The target is a TIGR00730 family Rossman fold protein from Listeria, or possibly one domain of it: MMKVCVYCGSNPGNSPIYREQTKLLAKALSDKKCDLVYGGGRLGLMGTIANEMLFYKRSVTGVMPSGLFRSELLHHGLTELVEVSTIPERKSEMMRLSDAFIAMPGGYGTFEEISEVLSYAQLGLHQKPIAFFNVNGFYDGFLKWINACIENGFIPSGQDQLFILESDPKQLVEKLFTYQPPKKVNKWQELDSQKNESGA

The starting binder is a nanobody, numbered sequentially along its chain: QVQLVESGGALVQPGGSLRLSCAASGFTSPPYAYRWYRQAPGKEREWVAGMRVDDGFTSYEDSVKGRFTISRDDARNTVYLQMNSLKPEDTAVYYCNVLEYRNYWGQGTQVTVSS

Folding the sequences together gives this model.
């Protein structure tokens, strides 16, 4: 049983397609008997993914900072609530509880959360699958940015294989189960080279 | 205040039919989904059927597929479970449930299938 962390915001977006695709993602996760870990909110795409997973009888775990959010914004019908003290602890606990990570379309918070997971994977701190749900090309710009990073030497060649970019929800979920992390045998060599050159 | 009141439970013979009702009140907006659960003596409560409100999609536990039908009457704010071809193993207390940002439960209605 795979626990999948889904990062998404409280906004539903400006088109019904985001809600529709969220429901299809939940169906795909449920068909693969995945359980959900998420931020615990009841609004927007957060509420949609939680309610869909509960509808399909999957376990839904919310990770919430105690006393930091108004009760009316929280989902109180979850399978499990994990309370933490701070927003950094919320992110850390969501990562610890999960076997895989999906970013839904979203804003700064969603991007910050998935980027931290991606950064940890680059450092070799975990080998878990990371996916961007590319609804209507929502993350095409991110792929362009990654390619620019590789082209200009800020990310090693091949590091774009750390994540899955997929528009079809069924294919996205299947790829979580077949994911093979890229080789990273040279990570310590890279750090040693930078240290010797910079003297820092 | 949200309230769910089940009715229609009875003693029936194997092969018989029953229709359970769940009167829902106190909602200010449509909930996300309606569900039926059941609990046999000495067993955990188990999901039986569900209906998503926005598109009417229904789903059933394998042992009741083709025999049970969940439906809703919007005018009466009532959810139904039509149970056909009843078997002794369907004997349980049946609960109505509303899925929203909280779970709301009724008190249950007893269905007994006995020859």
């Amino acid at each position: 049983m795979m626990k999948v962390c889904v990062y998404c915001g409280s906004n539903p977006g400006n088109s019904p397609i985001y809600r529709e695709q969220t429901k299809l993602l939940a169906k795909a996760l449920s068909d693969k008997k995945c359980d959900l870990v998420y931020g615990g909110g009841r609004l927007g795409l957060m509420g949609t993914i939680a309610n869909e997973m509960l509808f399909y009888k999957r376990s839904v775990t919310g990770v919430m900072p105690s006393g930091l959010f108004r009760s009316e914004l929280l989902h109180h019908g979850l399978t499990e609530l994990v309370e933490v003290s701070t927003i950094p602890e919320r992110k850390s606990e969501m990562m610890r509880l999960s076997d895989a990570f999906i970013a839904m379309p979203g804003g700064y918070g969603t991007f910050e959360e998935i980027s931290e997971v991606l950064s940890y994977a680059q450092l070799g701190l975990h080998q878990k699958p990371i996916a961007f749900f590319n609804v209507n090309g929502f993350y095409d710009g991110f792929l362009k940015w990654i390619n620019a990073c590789i082209e200009n030497g800020f990310i090693p060649s091949g590091q774009d294989q750390l994540f899955i970019l997929e528009s079809d929800p069924k294919q996205l979920v299947e790829k979580l189960f077949t994911y093979q992390p890229p080789k990273k045998v040279n990570k310590w060599q890279e750090l040693d080279s930078q240290k010797n050159e910079s003297g820092a | 205040q949200v309230q769910l009141v089940e009715s229609g439970g009875a003693l029936v013979q194997p092969g018989g039919s029953l229709r359970l009702s769940c009167a829902a009140s106190g909602f200010t907006s449509p909930p996300y989904a309606y569900r039926w659960y059941r609990q046999a003596p000495g067993k955990e409560r188990e999901w039986v059927a569900g209906m998503r409100v926005d598109d009417g999609f229904t789903s059933y536990e394998d042992s009741v597929k083709g025999r049970f039908t969940i439906s809703r009457d919007d005018a009466r704010n009532t959810v139904y479970l039509q149970m056909n071809s009843l078997k002794p193993e369907d004997t349980a207390v049946y609960y109505c449930n509303v899925l929203e940002y909280r779970n709301y439960w009724g008190q249950g209605t007893q269905v007994t299938v006995s020859s």

The site comprises target helix residues K23, N51, E52, L54, F55 and Y56, and loop residues R42, K57, H75, H76 and G77. All structures and outcomes here are computed, not measured. Each step edits the working design, the best binder so far.

Binder R35, in CDR1, hydrogen-bonds to the backbone of target L54. Should we worry that R35K might harm binding? Yes, binding is predicted to worsen. The variant has no reliable pose, so contacts cannot explain the decline.

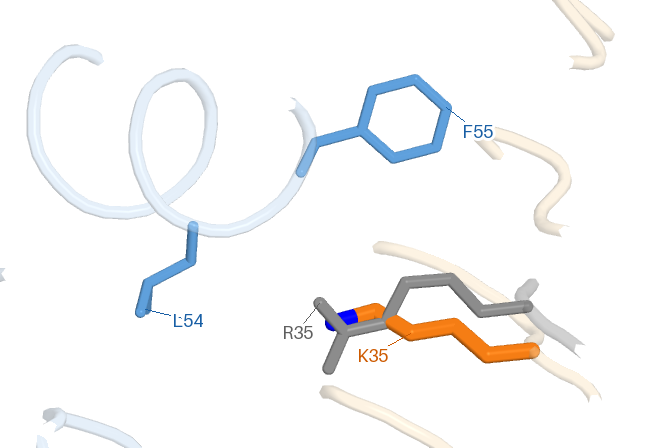
R35K near target L54 and F55, with the old side chain gray, the new one orange and target residues blue. Only one of the repeated predictions is pictured each time, with dashes for its possible hydrogen bonds; some don't hold up in repeat predictions, and the text doesn't count them.

Binder Y32, in CDR1, rests against target N51 and E52 and hydrogen-bonds to E52, while CDR3's E100 makes a backbone hydrogen bond to target H75. Do Y32K and E100D together strengthen binding? No, predicted binding weakens, and the pose is uncertain. Losing the ring may matter, but this step cannot separate the edits.

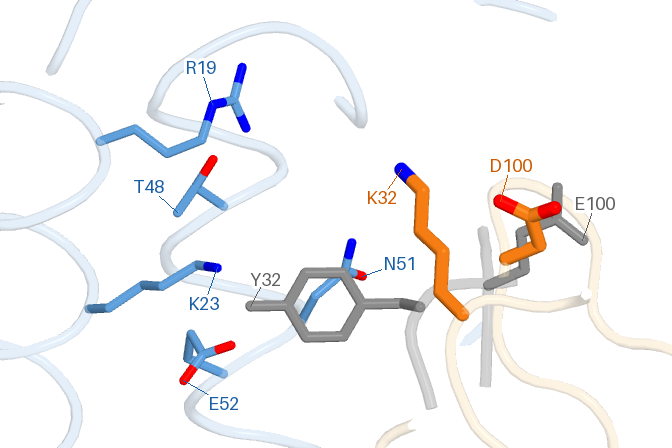
Y32K and E100D with target R19, K23, T48, N51 and E52.

Binder D54, in CDR2, forms salt bridges with target R19 and K23. Would the D54Y variant bind better or worse than the working design? Better, by prediction, and the edit is kept. The tyrosine lies against target K23 and E52 and hydrogen-bonds to E52. This apparently outweighs losing the salt bridges, binder R35's hydrogen bond and binder L99's contact with target F55. Exposed salt bridges often contribute little because water competes for the charges.

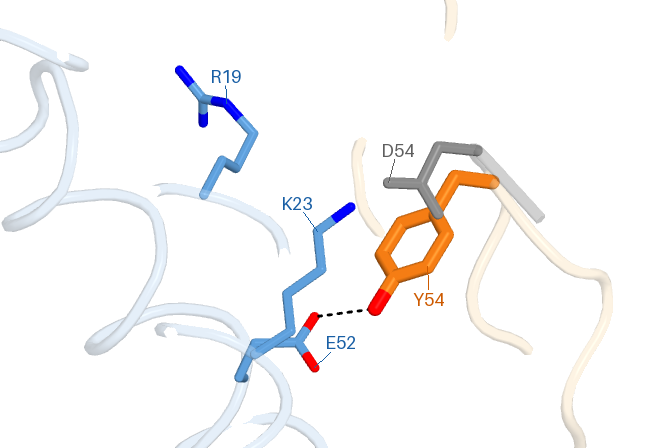
D54Y with target R19, K23 and E52.

Binder R35 now only grazes target L54. Is the R35W variant at least as good as the working design? No, it is predicted to fall short. The tryptophan meets target F55 and binder Y101 gains contact with target H76, but binder L99 loses target L54. The bulky ring may disturb neighboring packing.

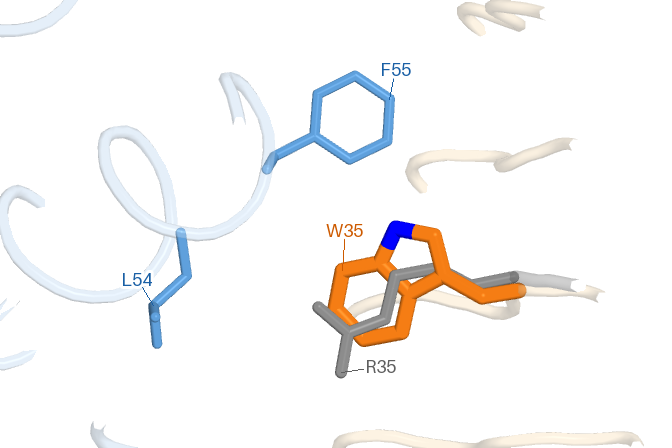
R35W with target L54 and F55.

In CDR2, binder R52 forms a salt bridge with target E52, leans on F55 and hydrogen-bonds to Y56, while binder Y54 holds target K23 and E52. How does a variant with R52P and Y54T compare in affinity? It is predicted to fall far short, with no dependable pose. Proline lacks the charge and threonine the ring, so either could be responsible.

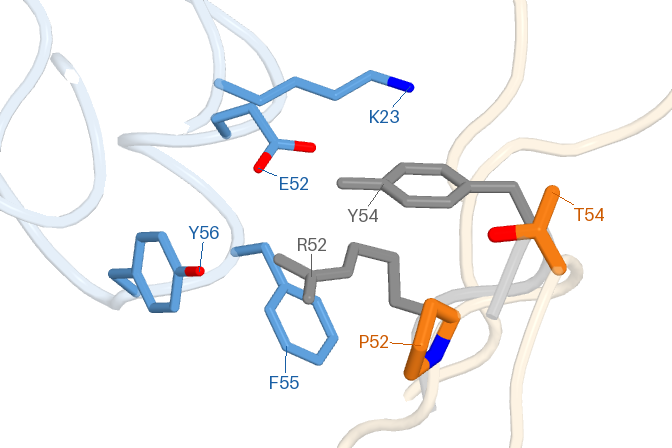
R52P and Y54T laid onto the earlier design's pose, with target K23, E52, F55 and Y56.

Binder Y32 and Y54 both touch target E52 and hydrogen-bond to it. What do Y32G and Y54K do to affinity? They lower it sharply in the prediction, leaving the pose unresolved. Both rings disappear, and the new lysine may repel target K23, though neither edit is isolated.

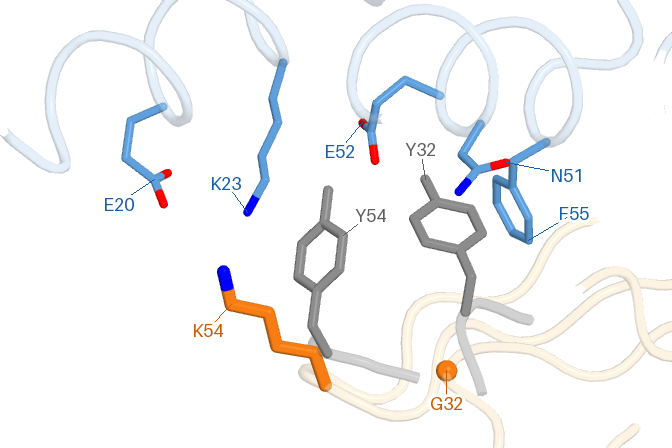
Y32G and Y54K laid onto the earlier design's pose, with target E20, K23, N51, E52 and F55.

Binder Y101, in CDR3, lies against target R42 and pairs backbones with H76, while binder Y54 contacts target K23 and E52. Is there reason to fear Y54I with Y101F? Yes, predicted binding is far worse, and no convincing pose emerges. Isoleucine cannot supply tyrosine's hydrogen bond, a possible cause that this pair alone cannot establish.

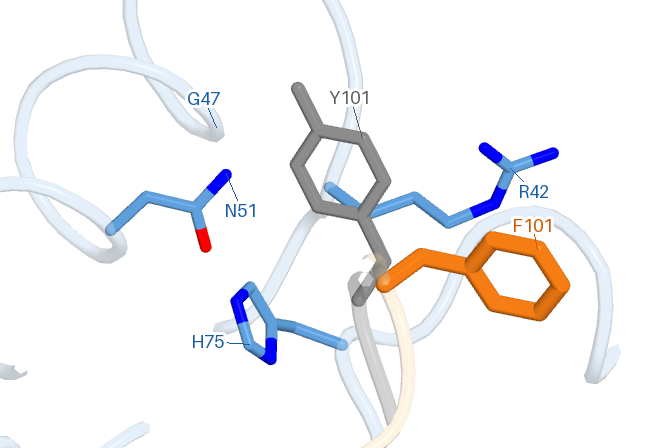
Y101F, one of the two edits, with target R42, G47, N51 and H75.

With D54Y in place, binder R35 just brushes target L54. Does R35K bring stronger binding in this setting? No, modelled binding weakens. Lysine brushes the same residue, so the contacts do not explain why arginine is preferred.

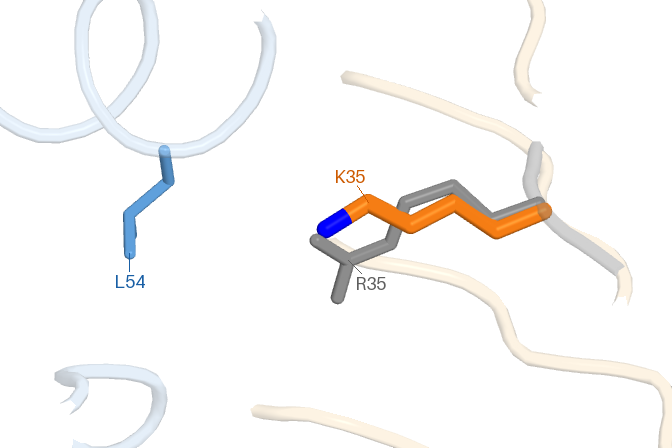
R35K beside target L54.

Binder Y54 sits against target K23 and E52, hydrogen-bonding to the latter. Would the Y54F variant hold the target more or less tightly than the working design? Far less tightly, the prediction says, with no trustworthy pose. Only the hydroxyl is removed, suggesting that its bond to target E52 is crucial. That could also explain the declines with threonine, lysine and isoleucine here.

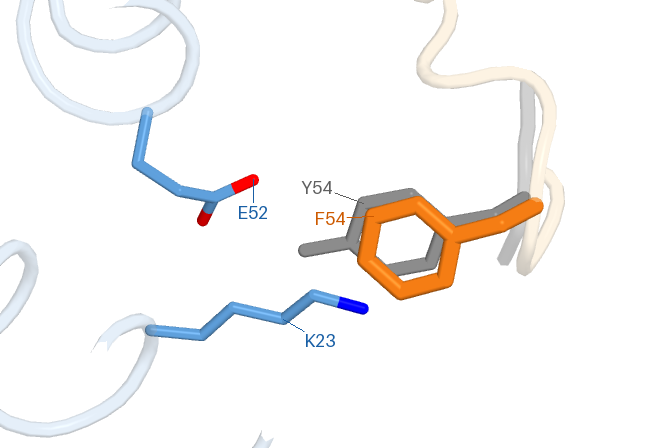
Y54F with target K23 and E52.

Binder Y101 touches target R42 and bonds to the H76 backbone. Does Y101F alone meet the standard of the working design? Yes, predicted binding is about the same, though the edit is not kept. Phenylalanine preserves both contacts, so this hydroxyl seems dispensable. That points to Y54I as the trouble in the earlier pair.

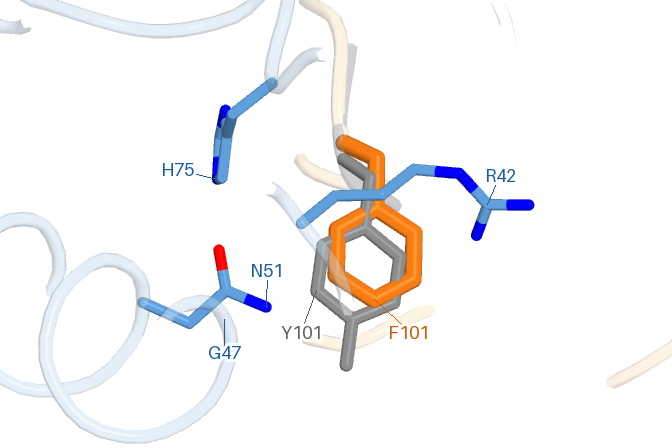
Y101F with target R42, G47, N51 and H75.

Binder E100 has no consistent target contact in the working design. How does the E100D variant compare in affinity? It is predicted to outperform the working design, and the edit is carried forward. Aspartate lightly touches target N51 and H75, and binder L99 regains target F55. The shorter side chain may help CDR3 settle. Y32K now looks the likelier cause of the earlier paired decline, although the background differed.

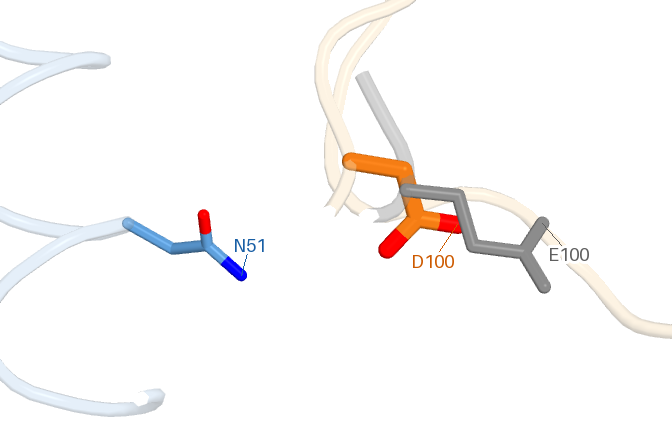
E100D beside target N51.

Binder Y32 contacts target N51 and E52, with a hydrogen bond to E52, while CDR2's S59 skims target F55. What do Y32F and S59Q do to affinity? They raise the predicted affinity, and both are kept. Binder F32 gives up the hydrogen bond but adds target F55 to its contacts, and binder Q59 reaches target F55 and Y56. Fuller burial of F55 is a plausible reason, but neither edit can be credited separately.

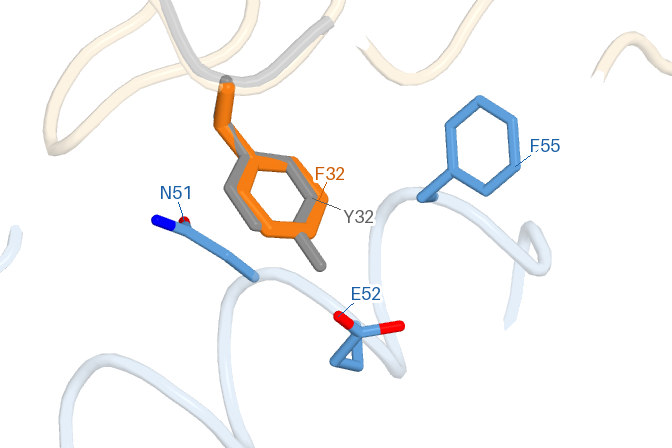
Y32F, one of the two edits, with target N51, E52 and F55.

Binder D100 grazes target N51 and H75, while binder Y101 rests on target R42 and uses its backbone to hydrogen-bond to H75, H76 and G77. Should D100G with Y101N worry us? No, predicted binding holds about steady, and the working design stays. Glycine makes only light contacts, and asparagine keeps target R42, H76 and G77 while losing the H75 bond. This stretch probably relies mostly on its backbone.

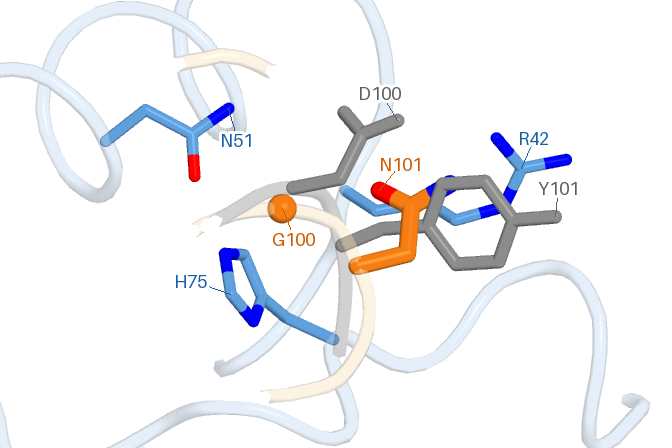
D100G and Y101N with target R42, N51 and H75.

Binder F32 covers target N51, E52 and F55, and binder Y54 contacts target K23 and hydrogen-bonds to E52. Do F32V and Y54F produce stronger binding? No, it is predicted to be far weaker, and the pose is unclear. Y54F was already damaging alone, so valine's effect remains unknown.

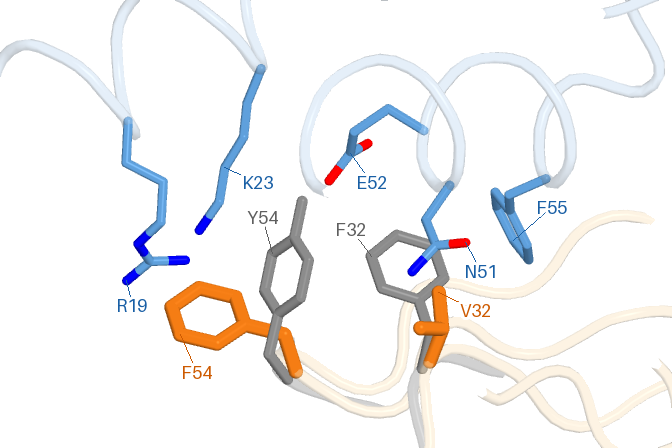
F32V and Y54F laid onto the earlier design's pose, with target R19, K23, N51, E52 and F55.

Binder L99, in CDR3, nestles against target L54 and F55. Would the L99Y variant bind better or worse? Far worse in the prediction, with no settled pose. Tyrosine is probably too large or too polar for this hydrophobic spot.

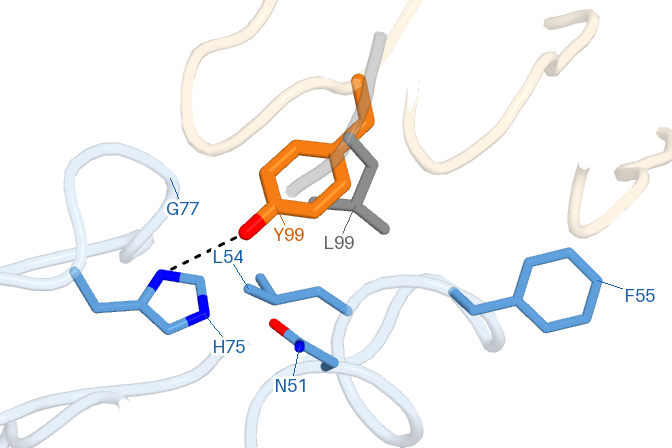
L99Y with target N51, L54, F55, H75 and G77.

The best design overall carries Y32F, D54Y, S59Q and E100D, and is predicted to bind far better than the start, with a confidently modelled interface: QVQLVESGGALVQPGGSLRLSCAASGFTSPPFAYRWYRQAPGKEREWVAGMRVYDGFTQYEDSVKGRFTISRDDARNTVYLQMNSLKPEDTAVYYCNVLDYRNYWGQGTQVTVSS

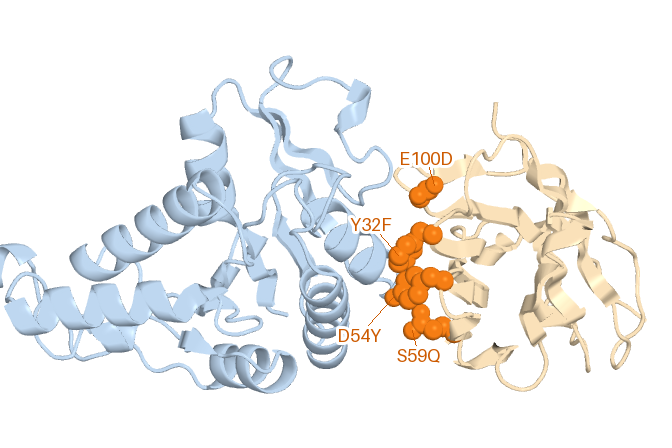
The final complex, with the target pale blue, the binder pale orange and side chains that differ from the start as orange spheres.

The predictions favor a binder that surrounds target F55, here using F32, A33, R52, F57, Q59 and L99. They favor tyrosine at binder position 54, with its hydroxyl available to target E52, and leucine over tyrosine at 99. Arginine does better than lysine or tryptophan at 35, and aspartate better than glutamate at 100. A ring at 32, arginine at 52 and glutamine at 59 fit the best model, though these positions change only in paired edits. Binder position 101, which pairs backbones with the target's H76 and G77, is more forgiving, accepting phenylalanine, or asparagine alongside G100. Above all, the predictions argue against removing the hydroxyl at binder position 54 or crowding the contact between binder L99 and target L54 and F55.